Student: The target is an arginine transporter from Rhodobacterales, with this sequence: MRAAILGLSLTLMLGGVAPAQADAIKRACIDSGRTGANYALCGCIQSVANQTLSRSEQRKAASFFAEPHRAQEVRQSDRASDERFWTRYRQFGAVAQNACS

The starting binder is this nanobody: QVQLVESGGGLVQPGGSLRLSCVASGFTDIFYFMQAMGWFRQAPGKEREGLSRITLGDDGGTSYSDSVKGRFTISRDNAKNTVYLQMNSLKPEDTAVYYCARGWLERGGGVSYEYWGQGTQVTVSS

Predicted complex (target, then binder):
Amino acid sequence: MRAAILGLSLTLMLGGVAPAQADAIKRACIDSGRTGANYALCGCIQSVANQTLSRSEQRKAASFFAEPHRAQEVRQSDRASDERFWTRYRQFGAVAQNACS
Amino acid sequence: QVQLVESGGGLVQPGGSLRLSCVASGFTDIFYFMQAMGWFRQAPGKEREGLSRITLGDDGGTSYSDSVKGRFTISRDNAKNTVYLQMNSLKPEDTAVYYCARGWLERGGGVSYEYWGQGTQVTVSS
């Protein structure tokens, strides 16, 4: 006799206070594990991104930290939108390198 | 401060060899996949000439000008933040100031070189 106890674990650990796209550059930079990628440097880079890239551009740029070969695909693309993005992305990189070094 | 410092220049006889080094300092590794380094030279009275470049991303792609292809080899040592130019079969016409440069990969395969070293003299004479 009897009776399986149904364990209902409905409690979600909701730590997600910030939207997934908030500080996308800073998160990707820290998660990259690259030499010198700390909160101070990655925060500086995020600040430059806020001045140079739109939110959607920041999400795209953030993906390149994990998948650098996708940056090469965008750079080599003939699509007009990719050409415009690369111009802004390259400006972001140059400003960040000079301001955050 | 970002900085590039060349070394290894000097006087050499025709047919000889030299190895140039370029040490990079102050650059963050965050943007390495967007960057390349290259070697240039300028002889008196001539325009600056691009010789070779190497991408800093994982593929390490290289290219050479026709004037040095087969004689010069670019390489890098990431642990030392250094790029090398091995110069073999040197000729008097290779006499110039040699510059290291670093810049941003652009569309169409070019590089926008933003950072430059001070240069090192190479003299090839009998």
């Amino acid at each position: 006799m009897r009776a399986a106890i149904l364990g209902l674990s409905l409690t979600l650990m909701l730590g997600g206070v910030a939207p997934a796209q908030a500080d996308a550059i800073k998160r990707a930079c820290i998660d990259s594990g690259r030499t010198g990628a700390n909160y101070a440097l990655c925060g500086c880079i995020q600040s430059v991104a806020n001045q140079t890239l739109s939110r959607s551009e920041q999400r795209k740029a953030a993906s390149f930290f994990a998948e650098p070969h996708r940056a090469q695909e965008v750079r080599q693309s003939d699509r007009a939108s990719d050409e415009r993005f690369w111009t802004r992305y390259r400006q972001f990189g140059a400003v960040a390198q000079n301001a955050c070094s | 401060q970002v900085q590039l410092v060349e070394s290894g220049g000097g006087l050499v006889q025709p047919g000889g060899s030299l190895r140039l080094s370029c040490v990079a300092s102050g650059f963050t590794d965050i943007f390495y996949f967007m960057q390349a380094m290259g070697w240039f030279r300028q002889a008196p009275g001539k325009e600056r000439e691009g010789l070779s470049r190497i991408t800093l991303g994982d593929d390490g792609g290289t290219s050479y000008s026709d004037s040095v292809k087969g004689r010069f080899t670019i390489s890098r040592d990431n642990a030392k933040n250094t790029v090398y130019l091995q110069m073999n079969s040197l000729k008097p016409e290779d006499t110039a100031v040699y510059y290291c440069a670093r810049g941003w990969l652009e569309r169409g395969g070019g590089v926008s070189y933003e950072y430059w070293g001070q240069g090192t003299q190479v003299t090839v004479s009998s």

How does it sit?

Tutor: All structures and binding outcomes here are computed predictions, not measurements. Numbering runs sequentially along each chain. In the binder's CDR1 loop, Ile30, Phe31, Phe33 and Met34 cover a largely hydrophobic patch that includes target Ile45, Phe64, Tyr89 and Phe92. In CDR3, Trp104 lies along a target helix, Arg107 forms a salt bridge with target Glu83, and Glu114 and Tyr115 hydrogen-bond to target Asn98. This design is our first template, the running best against which each candidate is judged.

Student: What does the mutation Tyr115Val do?

Tutor: Predicted binding stays about the same. Valine gives up the hydrogen bond to target Asn98 and finds no lasting partner, suggesting that bond contributes little. The template keeps tyrosine.

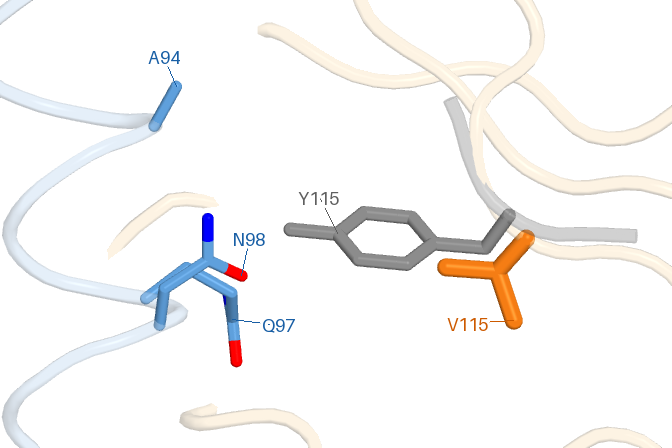
Tyr115Val is shown with the old side chain gray, the new one orange, and target Ala94, Gln97 and Asn98 blue. Dashes in these pictures mark polar contacts in a single prediction; the text follows the consensus of the predictions, so the two can differ.

Student: And Phe31Tyr, in CDR1?

Tutor: It is expected to hurt. The ring still meets target Gly93 and Ala96 but trades Phe92 for Ile45, while binder Glu106 loses its backbone bond to target Arg75. A hydroxyl may be awkward in this nonpolar spot.

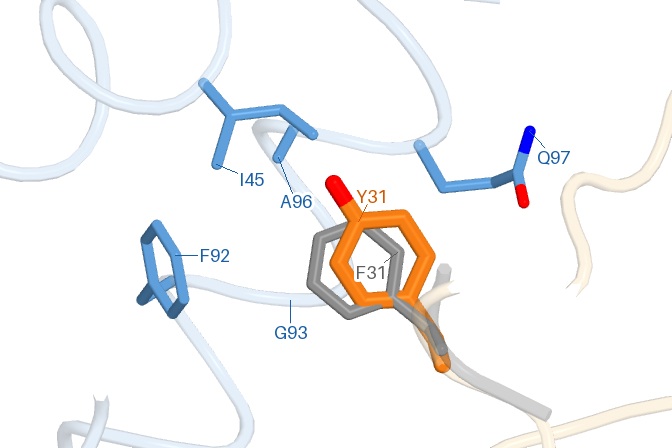
Phe31Tyr appears with target Ile45, Phe92, Gly93 and Ala96.

Student: What about Trp104Tyr?

Tutor: This is predicted to diminish binding. Tryptophan covers target Arg90, Gly93, Ala94 and Gln97, whereas tyrosine retains only Arg90 and Ala94. Poorer coverage of the helix is the likely cost.

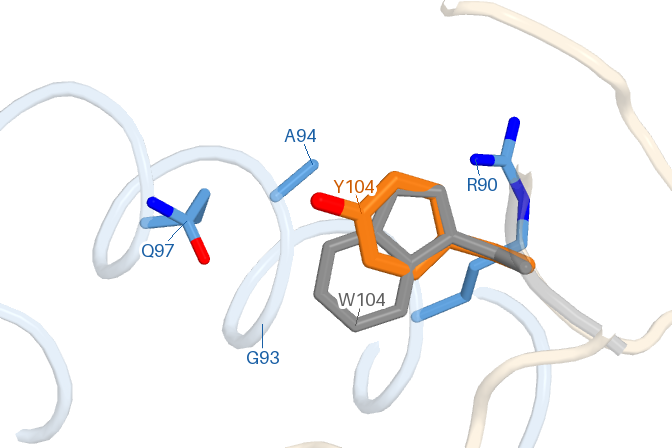
Trp104Tyr faces target Arg90, Gly93, Ala94 and Gln97.

Student: How does Tyr115Thr fare?

Tutor: No real change is expected. Threonine has a hydroxyl but is much shorter, and the bond to target Asn98 again disappears. Tyrosine stays.

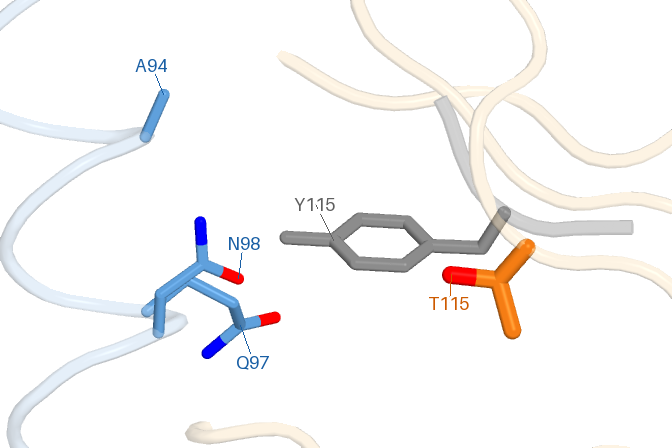
Tyr115Thr is drawn with target Ala94, Gln97 and Asn98.

Student: And next door, Glu114Asn?

Tutor: The prediction is essentially level, so the template stands. The shorter, uncharged asparagine drops glutamate's hydrogen bond to target Asn98, which also seems dispensable.

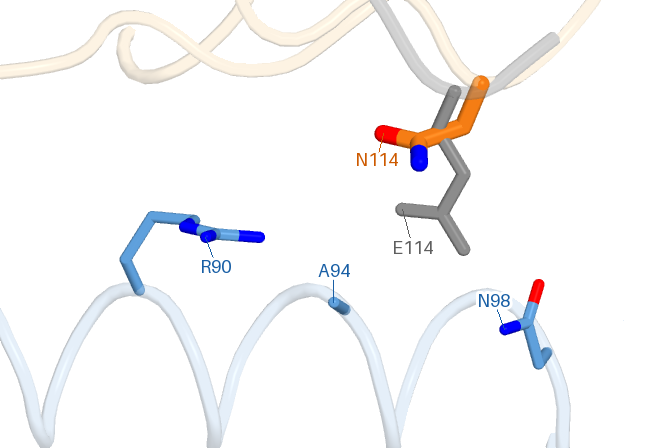
Glu114Asn appears with target Arg90, Ala94 and Asn98.

Student: What happens with Phe33Trp?

Tutor: It is predicted to boost binding, and this candidate becomes the template. Tryptophan keeps the contacts with target Arg34, Phe64, Pro68 and Gln72, exchanges Ala71 for Phe65, and hydrogen-bonds to Tyr89 where phenylalanine only rested against it. Binder Tyr32 also gains a bond to target Arg34. The indole probably suits this aromatic site by combining a broad face with a hydrogen-bond donor.

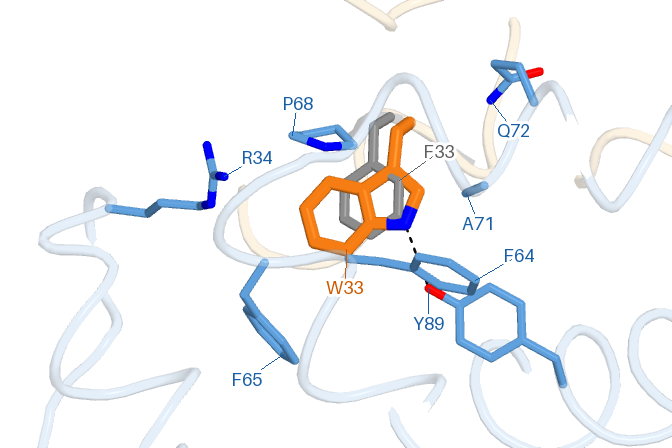
Phe33Trp sits among target Arg34, Phe64, Phe65, Pro68 and Tyr89.

Student: What about Met34Ile?

Tutor: Weaker binding is predicted. In the template, methionine touches target Tyr89 and Gly93; isoleucine keeps Tyr89 but swaps Gly93 for Trp86. Its branched shape may fit less well than a flexible chain.

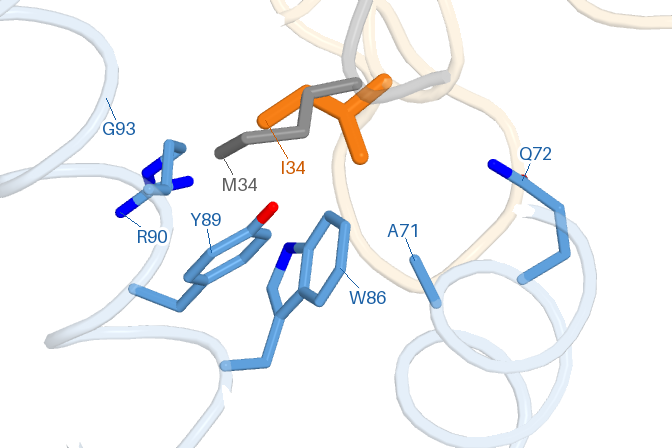
Met34Ile is shown with target Trp86, Tyr89 and Gly93.

Student: Suppose Phe31Pro, Trp33Asp and Ser112Arg come together?

Tutor: They are expected to hurt badly. The binder can no longer be placed reliably, so its new contacts are unknown. Stripping the rings that met target Phe92, Phe64 and Phe65 plausibly dismantles the hydrophobic core. Binder Ser112 only grazed target Arg90, but the mutations' effects cannot be separated.

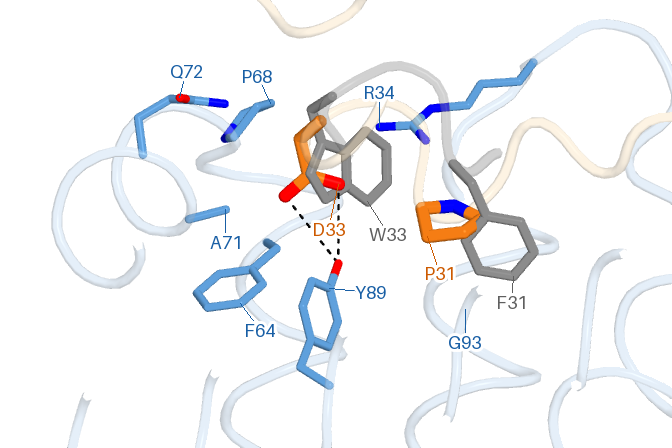
Trp33Asp and Phe31Pro appear with target Phe64, Tyr89 and Gly93.

Student: And Met34Ser?

Tutor: That is predicted to diminish binding sharply. Serine touches target Trp86 but neither Tyr89 nor Gly93, and binder Phe31 and Trp104 lose target Ile45 and Gln97, respectively. A small polar residue probably leaves a gap that unsettles the surrounding interface.

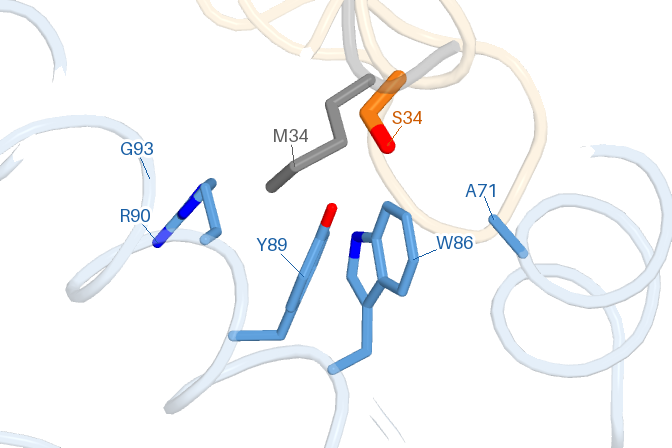
Met34Ser is drawn with target Trp86, Tyr89 and Gly93.

Student: What does Glu114Gln do?

Tutor: It is expected neither to help nor to hurt. Glutamine preserves the hydrogen bond to target Asn98, so the negative charge looks unnecessary. The template keeps glutamate.

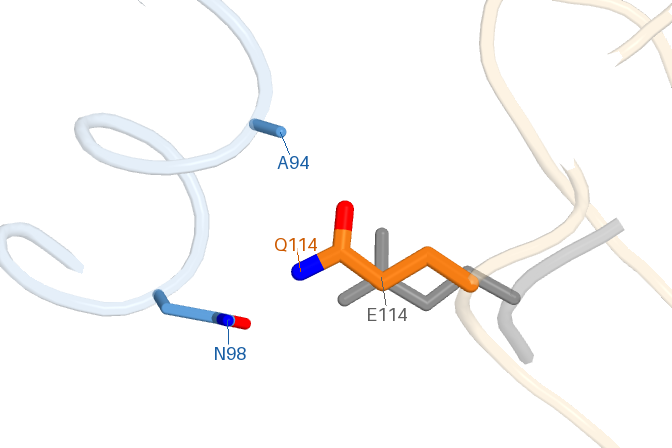
Glu114Gln appears beside target Ala94 and Asn98.

Student: How about Met34Gln?

Tutor: Predicted binding falls. Glutamine meets target Trp86 and Tyr89 but misses Gly93, and binder Tyr32 lets go of target Arg34. Its length resembles methionine's, so the polar tip may be the difficulty.

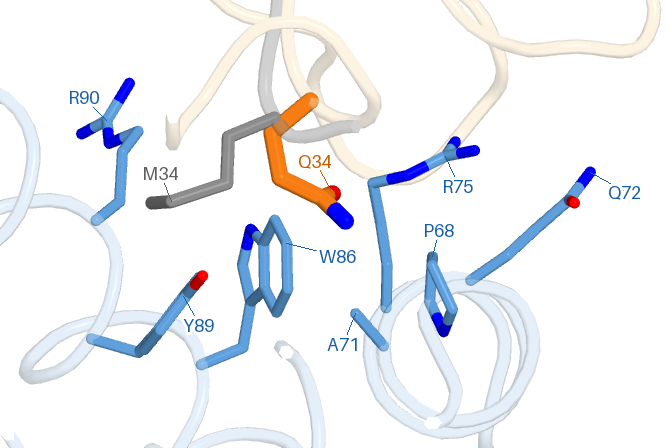
Met34Gln sits near target Trp86, Tyr89 and Arg90.

Student: And Gly26Ile, in CDR1?

Tutor: It makes little predicted difference and is not carried forward. Glycine only brushes target Gln97 and Ser101, and isoleucine holds no contact, so the added bulk apparently goes unused.

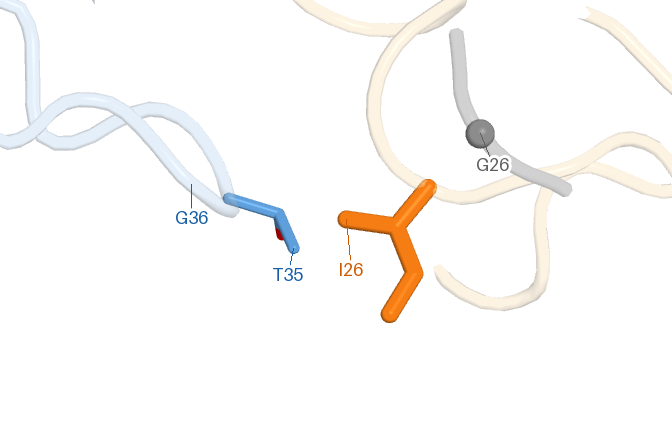
Gly26Ile is shown near target Thr35 and Gly36, with the old binder laid onto the new pose.

Student: What about Leu105Gly, Arg107Val and Glu114Asp, all in CDR3?

Tutor: A large loss of binding is predicted. Glycine keeps the backbone bond to target Trp86 but loses leucine's packing against Arg75. Valine cannot reproduce arginine's salt bridge to target Glu83 or its bonds to the backbone of Arg75 and Ser77. Aspartate trades target Asn98 for a salt bridge with Arg90. The losses probably outweigh that gain, though no single mutation can be blamed.

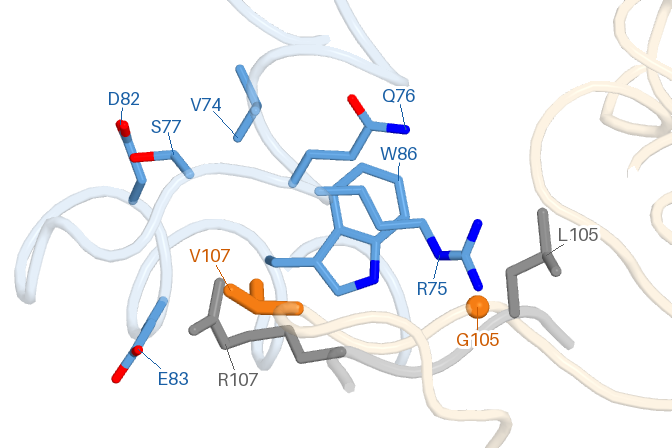
Arg107Val and Leu105Gly appear with target Arg75, Ser77, Glu83 and Trp86.

Student: And Asp29Glu with Trp104Phe and Glu114Asn?

Tutor: Together they are expected to help, and all enter the template. Binder residue 29 still just skims target Thr35, and Asn114 drops the bond to target Asn98. Phenylalanine, unlike tyrosine earlier, retains tryptophan's helix contacts, while binder Ile30 gains target Ala37 and binder Met34 gains target Trp86. A compact nonpolar ring may let the loops settle, but the credit belongs to the set.

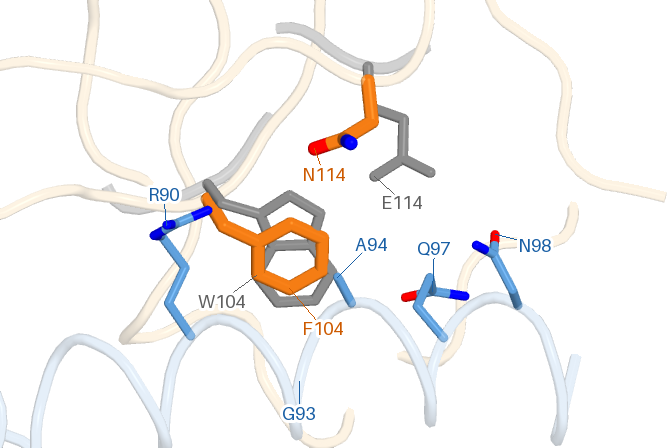
Trp104Phe and Glu114Asn are drawn with target Arg90, Gly93, Ala94, Gln97 and Asn98.

Student: How do Met34Leu, Phe104Thr and Arg107Lys fare?

Tutor: They are predicted to diminish binding greatly. Leucine loses target Arg90 and Gly93, and threonine retains only Arg90. Lysine forms salt bridges with target Asp78 and Glu83 but gives up Trp86 and the Arg75 backbone. Thinner packing along the helix is a plausible cause, though it is not isolated here.

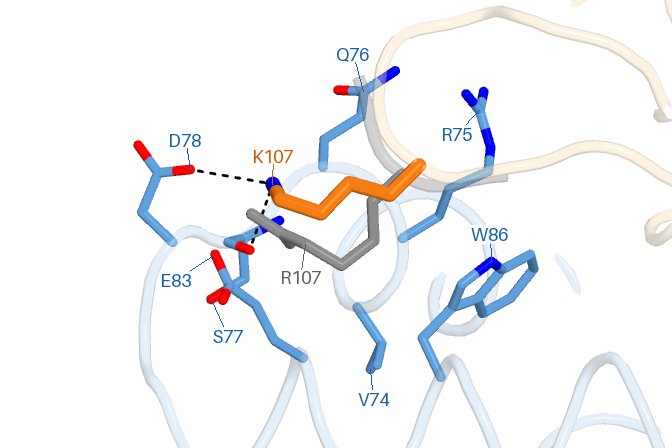
Arg107Lys appears with target Arg75, Ser77, Asp78, Glu83 and Trp86.

Student: What of Thr28Asn, Thr55Ser and Leu105Pro?

Tutor: This candidate is expected to hurt considerably, and the contacts do not explain why. Binder Asn28 turns glancing contacts into packing with target Leu41 and a backbone bond to Gln97. Position 55, in CDR2, has no stable target partner either way. Proline keeps target Arg75 and Trp86 and adds a backbone bond to Arg90, though it might strain CDR3.

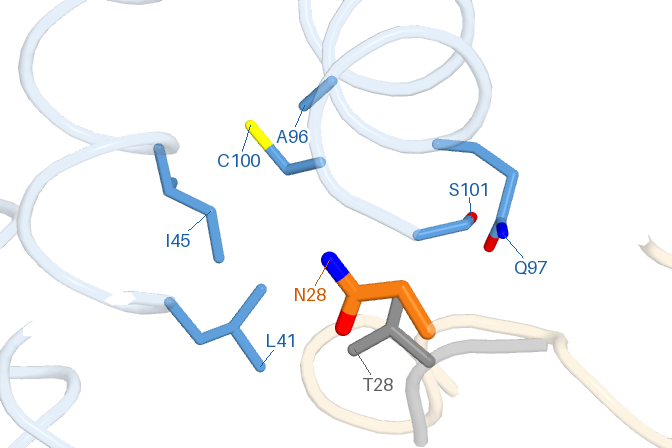
Thr28Asn is shown with target Leu41, Gln97 and Ser101.

Student: And Phe27Thr?

Tutor: It is predicted to boost binding and joins the template. Phenylalanine simply leaned on target Gln97; threonine hydrogen-bonds to it through both side chain and backbone, and touches target Leu41 and Ser101. Binder Gln1 and Val2 now engage target Gln97 too, although binder Ile30 loses target Ile45. The smaller polar residue seems to let this edge close in.

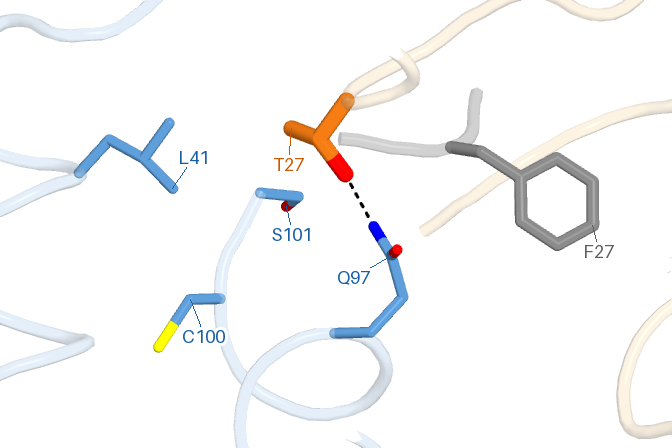
Phe27Thr sits beside target Leu41, Gln97, Cys100 and Ser101.

Student: Which candidate is best overall?

Tutor: The one carrying Phe27Thr, Asp29Glu, Phe33Trp, Trp104Phe and Glu114Asn. It is predicted to bind far better than the start, with a confidently modelled interface. Its sequence is: QVQLVESGGGLVQPGGSLRLSCVASGTTEIFYWMQAMGWFRQAPGKEREGLSRITLGDDGGTSYSDSVKGRFTISRDNAKNTVYLQMNSLKPEDTAVYYCARGFLERGGGVSYNYWGQGTQVTVSS

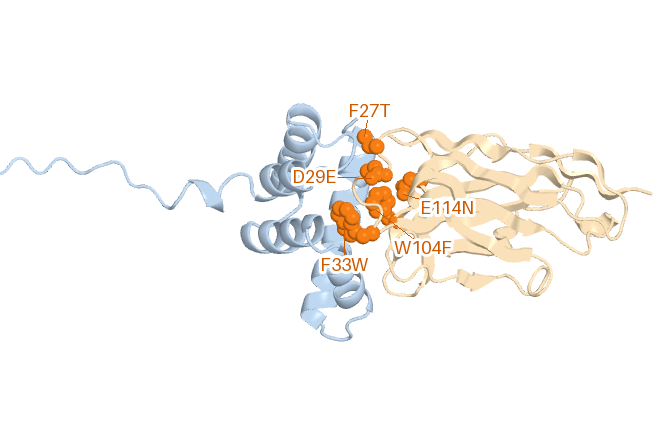
The final complex shows the target in pale blue, the binder in pale orange, and side chains that differ from the start as orange spheres.

Student: So what does this target want from a binder?

Tutor: The predictions favor a hydrophobic center of binder Phe31, Trp33 and Met34, with Trp33 also hydrogen-bonding to target Tyr89. Beside it, they favor a ring such as Phe104 covering the target helix from Arg90 to Gln97, and a small polar Thr27 against target Gln97. Binder Leu105 and Arg107 look worth keeping for target Arg75 and Glu83, though that evidence comes from combined mutations. Binder positions 26, 114 and 115 tolerate the replacements tried. The predictions argue against tyrosine at 31 or 104, small, polar or branched residues at 34, and removing the rings at 31 and 33 together.